# Minibinder variants against RsmD

The target is the bacterial 16S rRNA (guanine(966)-N(2))-methyltransferase RsmD.

Target sequence: MRIIAGRWRGRPLIAPQGQATRPTSDRTREALFSMLASRIGSFEGLAVADVCAGTGALGLEALSRGAARCTFVERDRAAVEALRANIAKLGAEAEVRAIAAESFAGGAYDLVLIDPPYGTGLGQKVLPAIGLAPGGWASIETARDEAVAVPGFTVEAERVHGKARITLLRSAP

Starting binder sequence: DYDDYGAGDLDDEIYKQFDPETVRLLRLDRRLTAARRAPDTPETRARRARVKAKMEAARDKAFANQ

Predicted complex (target, then binder):
């Protein structure tokens, strides 16, 4: 697993032993960021939340592309340590919240990235509590057969890419 | 010296999932985090600077081995 673009392009990300880096995972992240770039234009200066962050691949990609800061939310001990190692290795500007995604609320984020375990509906459950700034975007990844609908949000784009479904959302008017 | 201690013990099961250079980086990160929480005095500022310098050196070494 590697950073795709920006100031850290090509840099490998640390993962716990036994977690394979897959080309499909890199391609799904590339598809997500292509969709985001076409809608947001620039990542410069954005406040980002990476929820269910894992190794931090999504939030670190946003930072690499110019985001100002990222809050990472992850509760798994091994994942949190991989994330901290990646932040330290890159010198990234980041906050790590070692808590359950369900406990994360508030803030004012320009971009909220949510990659929950497939089949759980966790992204849909937690998004409403997270503070999405005016004009902000949210992304939820699910399995390809899991459509996303969140009360109070409009689905602006949806794409199936391999085994993943990427859904982009904004607060409803 | 306060900055010579780790931020506490990490679970050995978790550390087994990473290579030694990553574990070194994690230990330095925990030390820096703990140092940043200390009361702001000339001594604790100097300690934070020393741990930060060790972190930067460890980061540079990791790059050289890529």
């Amino acid at each position: 697993m590697r950073i795709i673009a920006g100031r850290w392009r090509g840099r490998p990300l640390i993962a716990p032993q036994g977690q394979a880096t897959r080309p499909t995972s890199d391609r799904t992240r590339e598809a997500l960021f292509s969709m985001l770039a076409s809608r947001i234009g620039s990542f410069e200066g954005l406040a980002v939340a990476d929820v269910c962050a894992g190794t931090g691949a999504l939030g670190l990609e946003a930072l690499s592309r110019g985001a100002a800061r990222c809050t990472f939310v992850e509760r798994d001990r091994a994942a949190v340590e991989a994330l901290r190692a990646n932040i330290a290795k890159l010198g990234a500007e980041a906050e790590v919240r070692a808590i359950a995604a369900e406990s994360f609320a508030g803030g004012a984020y320009d971009l909220v990235l949510i990659d929950p375990p497939y089949g759980t509906g966790l992204g849909q459950k937690v998004l409403p509590a997270i503070g999405l700034a005016p004009g902000g975007w949210a992304s939820i990844e699910t399995a390809r057969d899991e459509a996303v609908a969140v009360p109070g949000f409009t689905v602006e784009a949806e794409r199936v890419h391999g085994k993943a479904r990427i859904t982009l959302l904004r607060s409803a008017p | 010296d306060y900055d010579d201690y780790g931020a506490g013990d990490l679970d050995d099961e978790i550390y087994k999932q990473f290579d030694p250079e990553t574990v070194r980086l994690l230990r330095l990160d925990r030390r820096l985090t703990a140092a940043r929480r200390a009361p702001d005095t000339p001594e604790t500022r100097a300690r934070r600077a020393r741990v930060k310098a060790k972190m930067e050196a460890a980061r540079d070494k990791a790059f050289a081995n890529q």

Every structure described here, and every gain, loss or neutral effect, is a computational estimate rather than a measurement.

## Helix 3 and the region around binder Phe18

Does Thr22Val/Phe63Glu strengthen or weaken the complex? Binder Thr22, in helix 2, rests against target Ile14, and Phe63, in helix 3, against target Arg11.

Prediction: Strengthens it, and this variant becomes the running best. Val22 still meets target Ile14, while Glu63 forms a salt bridge with target Arg11 and touches Pro12 and Lys89. An acid probably suits this basic patch, though neither change is tested alone.

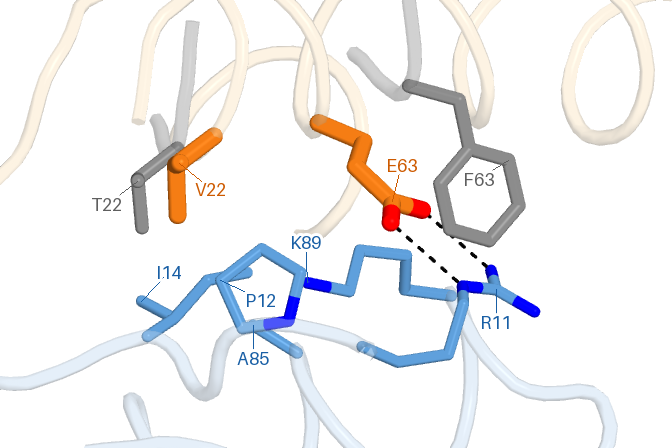
Thr22Val/Phe63Glu near target Arg11, Pro12, Ile14 and Lys89, with old side chains gray, new ones orange and target residues blue. The close-ups each come from a single predicted structure, whose polar contacts are dashed; the text goes by what most predictions agree on, which may be fewer bonds.

Would Phe18Tyr/Arg59Asn be a gain or a loss for binding? The binder's loop residue Phe18 nestles among target Ile14, Ala15, Pro16, Glu81 and Ala82. Arg59, in helix 3, hydrogen-bonds to the backbone of target Ala88 and touches Lys89.

Prediction: A large loss, with no reliable placement of the binder. The added hydroxyl may fit poorly in a mostly nonpolar pocket, but shortening residue 59 could also contribute.

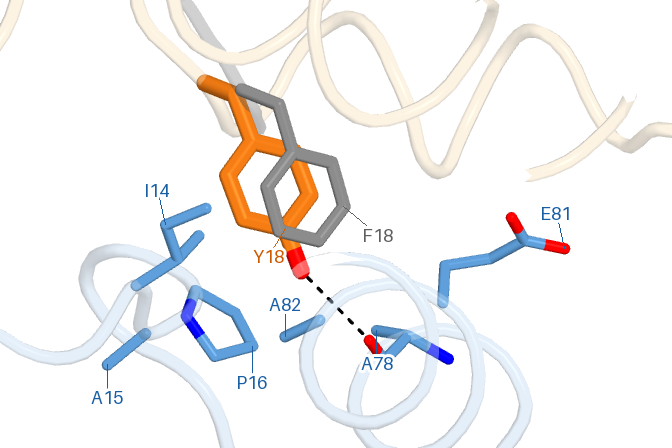
Phe18Tyr beside target Ile14, Pro16, Glu81 and Ala82.

What is your best estimate: does Arg59Ile strengthen, weaken or preserve binding? It replaces the same arginine that reaches target Ala88 and Lys89.

Prediction: Strengthens, by this estimate, and the change is kept. Ile59 gives up the hydrogen bond but stays against target Lys89. A branched hydrocarbon plausibly suits the lysine's carbon chain better than another positive side chain does.

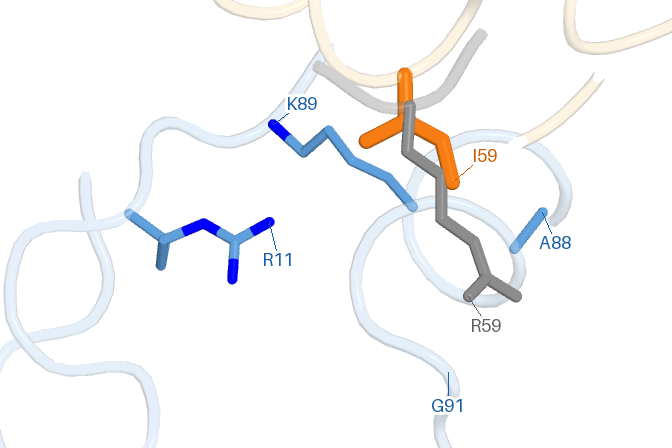
Arg59Ile beside target Arg11, Ala88 and Lys89.

Suppose Ile59Arg/Glu63Asp is swapped in, where Ile59 touches target Lys89 and Glu63 pairs with target Arg11 and Lys89. Would that be an upgrade for binding?

Prediction: No, a downgrade. Asp63 holds both salt bridges and Arg59 regains its hydrogen bond to target Ala88, so the contacts offer no clear explanation. Undoing the favorable isoleucine probably accounts for at least part of the decline.

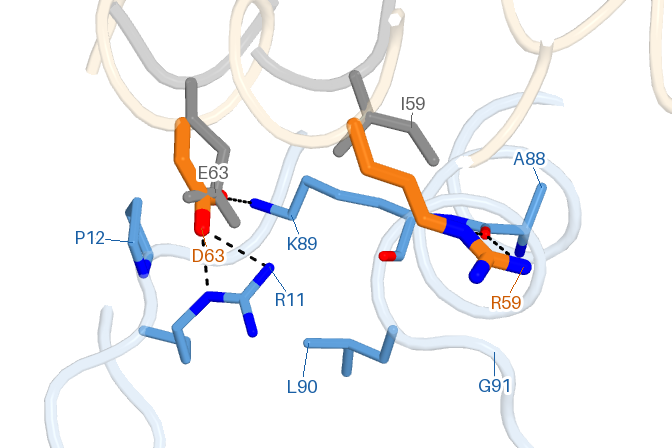
Ile59Arg/Glu63Asp near target Arg11, Ala88 and Lys89.

Which bin fits Asp11Glu/Lys16Thr/Glu63Trp: stronger binder, weaker binder or no change? Asp11, in a loop, forms a salt bridge with target Arg77; Lys16, in helix 1, grazes target Gln17; and Glu63 bridges target Arg11 and Lys89.

Prediction: Much weaker binder. It docks differently, with Trp63 against target Thr28, Ala31, His161 and Ile166, and no lasting contacts for Glu11 or Thr16. Losing salt bridges in two regions may release the original arrangement.

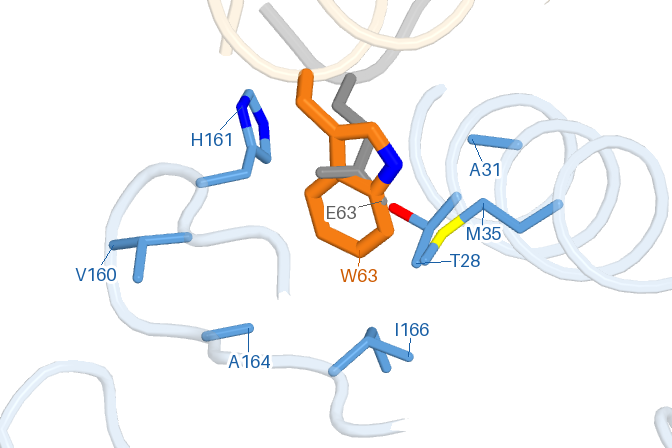
Glu63Trp with target Thr28, Ala31, His161 and Ile166.

## The end of helix 1 and the binder's tail

Does Gln17Phe/Ala62Ile/Asn65Ser strengthen or weaken the complex? Binder Gln17, in helix 1, lies against target Pro16 and shares a backbone hydrogen bond with the target's own Gln17. Ala62 and Asn65, in helix 3, have no consistent target partners.

Prediction: Strengthens it, and all three changes carry forward. Phe17 keeps the backbone bond and meets target Pro16 and Gln19, Ile62 brushes target Ile14 and Lys89, and Ser65 remains unengaged. Aromatic rings often pack well against proline, a possible reason that this variant does not isolate.

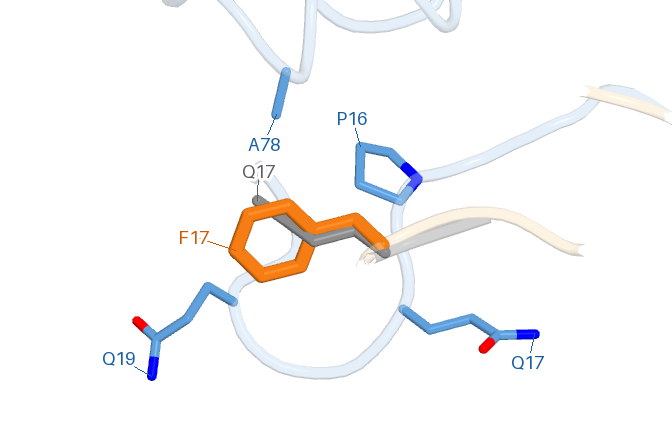
Binder Gln17Phe beside target Pro16, Gln17 and Gln19.

Would Phe17Tyr/Leu25Gln be a gain or a loss for binding? The Phe17 ring touches target Pro16 and Gln19, while Leu25, in helix 2, covers target Ala85, Ala88 and Lys89.

Prediction: A large loss, and no convincing bound structure emerges. A polar amide is probably a poor match for the alanine methyl groups that leucine covers, although the tyrosine may share the blame.

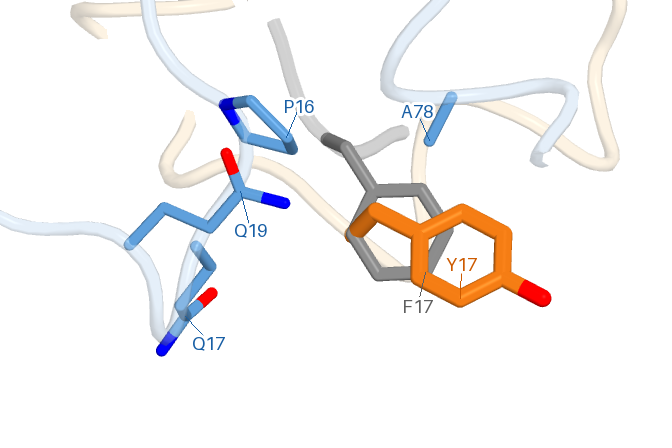
Phe17Tyr beside target Pro16, Gln17, Gln19 and Ala78.

By your best estimate, does Phe17Gln/Met55Tyr strengthen, weaken or preserve binding? Phe17 sits against target Pro16 and Gln19, and Met55, in helix 3, only skims target Ala88.

Prediction: Weakens, by this estimate. Binder Gln17 retains the backbone bond but trades target Pro16 and Gln19 for Ala78. Tyr55 hydrogen-bonds to the backbone of target Lys89, while binder Val22 and Leu25 lose contacts. Either the missing ring or disturbed packing along helix 2 could be responsible.

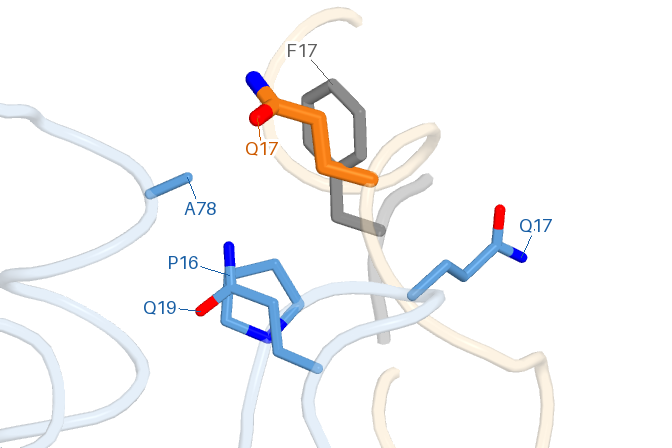
Phe17Gln near target Pro16, Gln17, Gln19 and Ala78.

Suppose Ile59Leu/Gln66Arg is introduced. Ile59 touches target Lys89, and Gln66, at the binder's tail, hydrogen-bonds to that lysine and leans on target Pro12. Would that be an upgrade?

Prediction: No, a steep downgrade. Leu59 still reaches the lysine, but Arg66 finds no stable partner, and binder Leu25 and Glu63 lose packing. A positive tail may be unwelcome near target Arg11 and Lys89, though leucine's different shape could matter too.

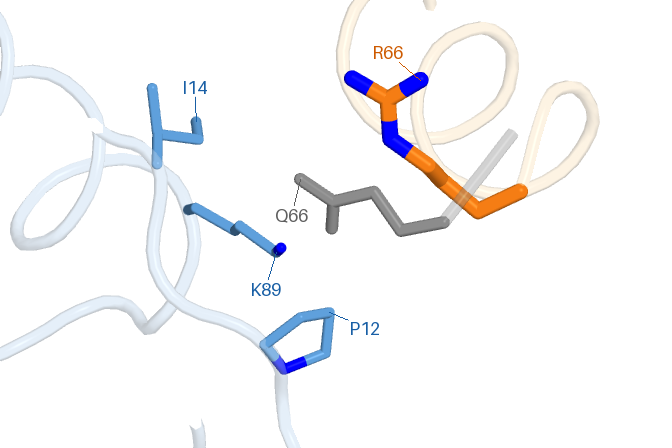
Gln66Arg near target Pro12, Ile14 and Lys89.

## Helix 2 and the binder's loops

Where does Leu25Phe/Glu63Ala belong: stronger binder, weaker binder or no change? Leu25 lies across target Ala85, Ala88 and Lys89, and Glu63 makes salt bridges with target Arg11 and Lys89.

Prediction: Much weaker binder, with no dependable docking. Alanine cannot form those bridges, and phenylalanine may be too bulky against the target helix. The two effects cannot be separated here.

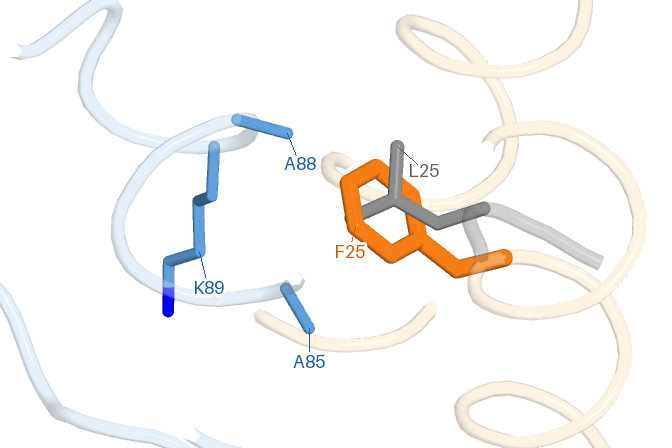
Leu25Phe beside target Ala85, Ala88 and Lys89.

Does Phe18Lys/Leu26Phe strengthen or weaken the complex? Phe18 fits between target Ile14, Pro16, Glu81 and Ala82, and Leu26, in helix 2, meets target Glu81, Arg84 and Ala85.

Prediction: Weakens it greatly, leaving the binder's position uncertain. Burying a lysine charge is likely costly even with target Glu81 nearby, and a ring at position 26 may add crowding.

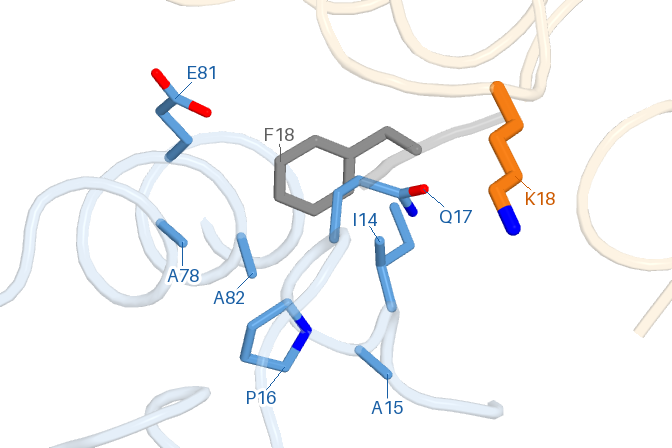
Phe18Lys among target Ile14, Pro16, Glu81 and Ala82.

Would Phe18Gln alone be a gain or a loss for binding? It replaces the same ring between target Ile14, Pro16, Glu81 and Ala82.

Prediction: A loss. Gln18 makes only glancing contacts in the pocket. Binder Ile14 also parts from target Arg77 and Glu81, and binder Asp19 loses its hydrogen bond to target Gln17. This single change suggests that the ring both fills the pocket and helps seat its neighbors.

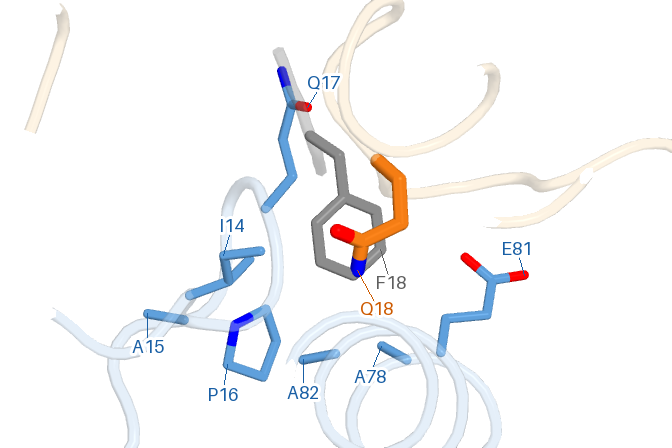
Phe18Gln among target Ile14, Pro16, Gln17, Glu81 and Ala82.

Would you estimate that Ala7Val strengthens, weakens or preserves binding? Ala7 lies in the binder's opening loop and has no persistent contact with the target.

Prediction: Preserves it, by this estimate, and the running best keeps alanine. Val7 is equally unengaged, so its extra nonpolar surface presumably has nothing on the target to cover.

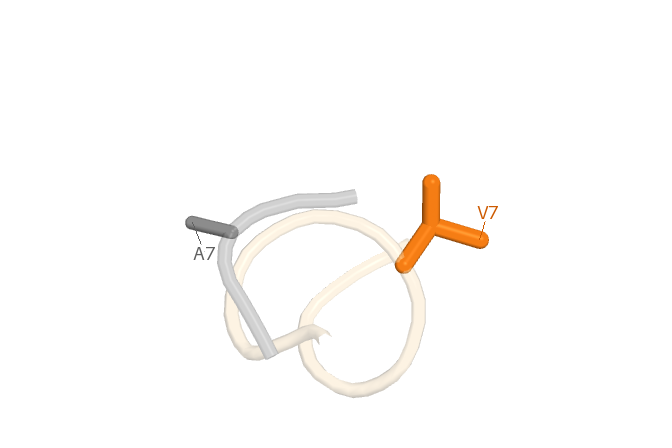
Ala7Val, with no target residue near enough to draw.

Suppose helix 2 receives Leu25Gln/Asp29Leu. Leu25 covers target Ala85, Ala88 and Lys89, while Asp29, a turn further along, touches target Ala88. Would that be an upgrade?

Prediction: No, a major downgrade. Leu29 takes over the patch, Gln25 moves to target Ile14, and binder Phe17, Val22 and Leu26 each lose a contact. The helix appears to shift, and a new salt bridge from binder Asp3 to target Arg84 seems unable to compensate.

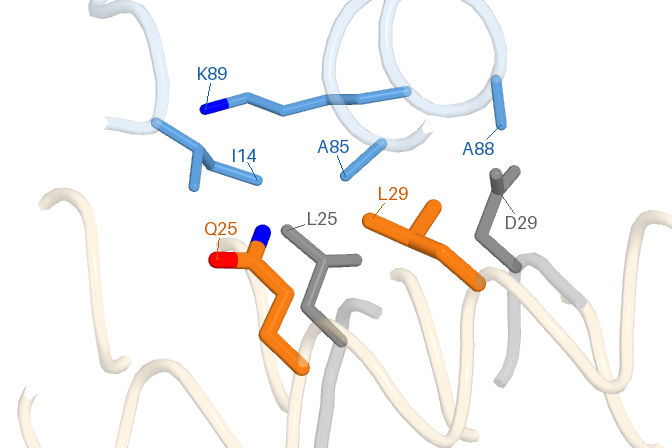
Leu25Gln/Asp29Leu near target Ile14, Ala85, Ala88 and Lys89.

How would you sort Asp19Ser: stronger binder, weaker binder or no change? Asp19, in the loop before helix 2, hydrogen-bonds to target Gln17.

Prediction: Essentially no change, and Asp19 stays. Ser19 only brushes target Gln17, which suggests that the hydrogen bond adds little, perhaps because water can satisfy the same groups.

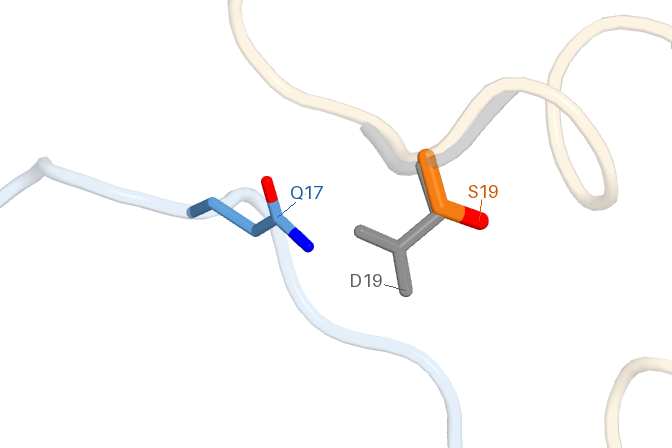
Asp19Ser beside target Gln17.

## Helices 1 and 3

Does Tyr15Ala/Arg48Lys strengthen or weaken the complex? Tyr15, in helix 1, lies against target Glu81 and hydrogen-bonds to it, while Arg48, in helix 3, has no regular target partner.

Prediction: Strengthens it, and both changes join the running best. Neither new side chain engages the target steadily, but binder Leu10, Asp11 and Phe17 gain packing against target Glu81, Arg77 and Ala78, respectively. Removing the bulky tyrosine may let this region settle closer, although a contribution from Lys48 cannot be excluded.

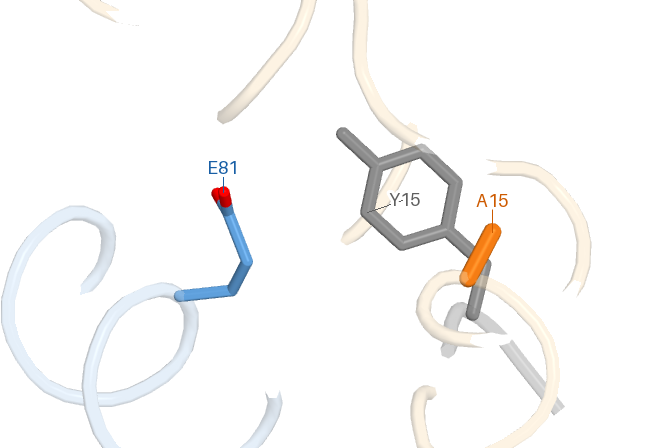
Tyr15Ala beside target Glu81.

Would Phe17Tyr/Glu63Phe be a gain or a loss for binding? Phe17 touches target Pro16 and Ala78 and bonds through its backbone to target Gln17, while Glu63 pairs with target Arg11 and Lys89.

Prediction: A large loss. The binder relocates, putting Tyr17 against target Arg2 and Gly10, and Phe63 against target Ala31, Arg159, His161 and Ile166. The resemblance to the Trp63 variant suggests that the glutamate helps fix the binding position, though both variants carry other changes.

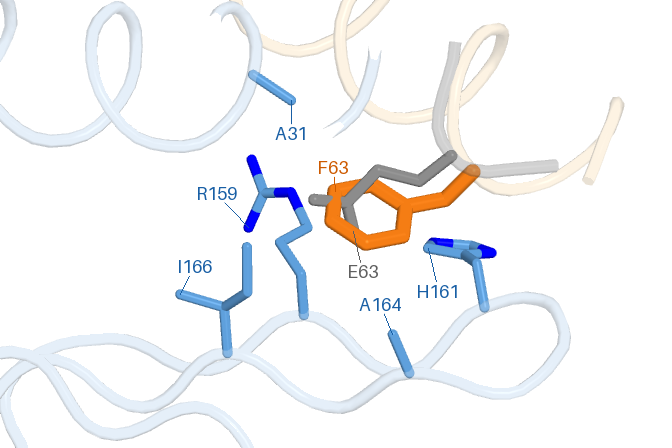
Glu63Phe with target Ala31, Arg159, His161 and Ile166.

## The interface as a whole

The overall best design is the variant that adds Tyr15Ala/Arg48Lys. In full it carries Tyr15Ala/Gln17Phe/Thr22Val/Arg48Lys/Arg59Ile/Ala62Ile/Phe63Glu/Asn65Ser, and it is predicted to bind far better than the start, with a confidently modelled interface.

Final binder sequence: DYDDYGAGDLDDEIAKFFDPEVVRLLRLDRRLTAARRAPDTPETRARKARVKAKMEAAIDKIEASQ

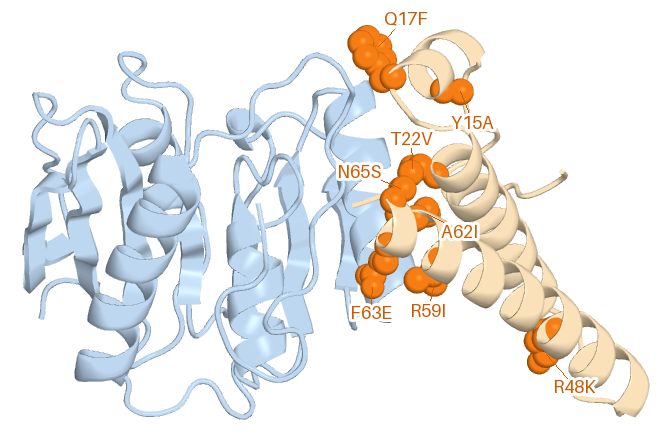
The whole final complex, with the target pale blue, the binder pale orange and side chains that differ from the start as orange spheres.

The predictions favor a nonpolar center on the binder: Phe17 against target Pro16, Phe18 between the target's loop and helix, Val22 on target Ile14, and Leu25 and Leu26 around target Ala85. At the edges they favor Ile59 against target Lys89 and acids facing basic residues, with Glu63 at target Arg11 and Lys89 and Asp11 at target Arg77. A small residue at binder position 15 may help. The preferences for Phe18 and Ile59 rest on single changes, while the others are inferred from combinations and contacts.

The swaps tried at binder positions 7 and 19 make little predicted difference. The predictions argue against polar or charged replacements for Phe18 and, with less certainty about the cause, against tyrosine at 17, glutamine at 25, aromatic rings at 25 or 26, arginine at 66 and removing the acid at 63.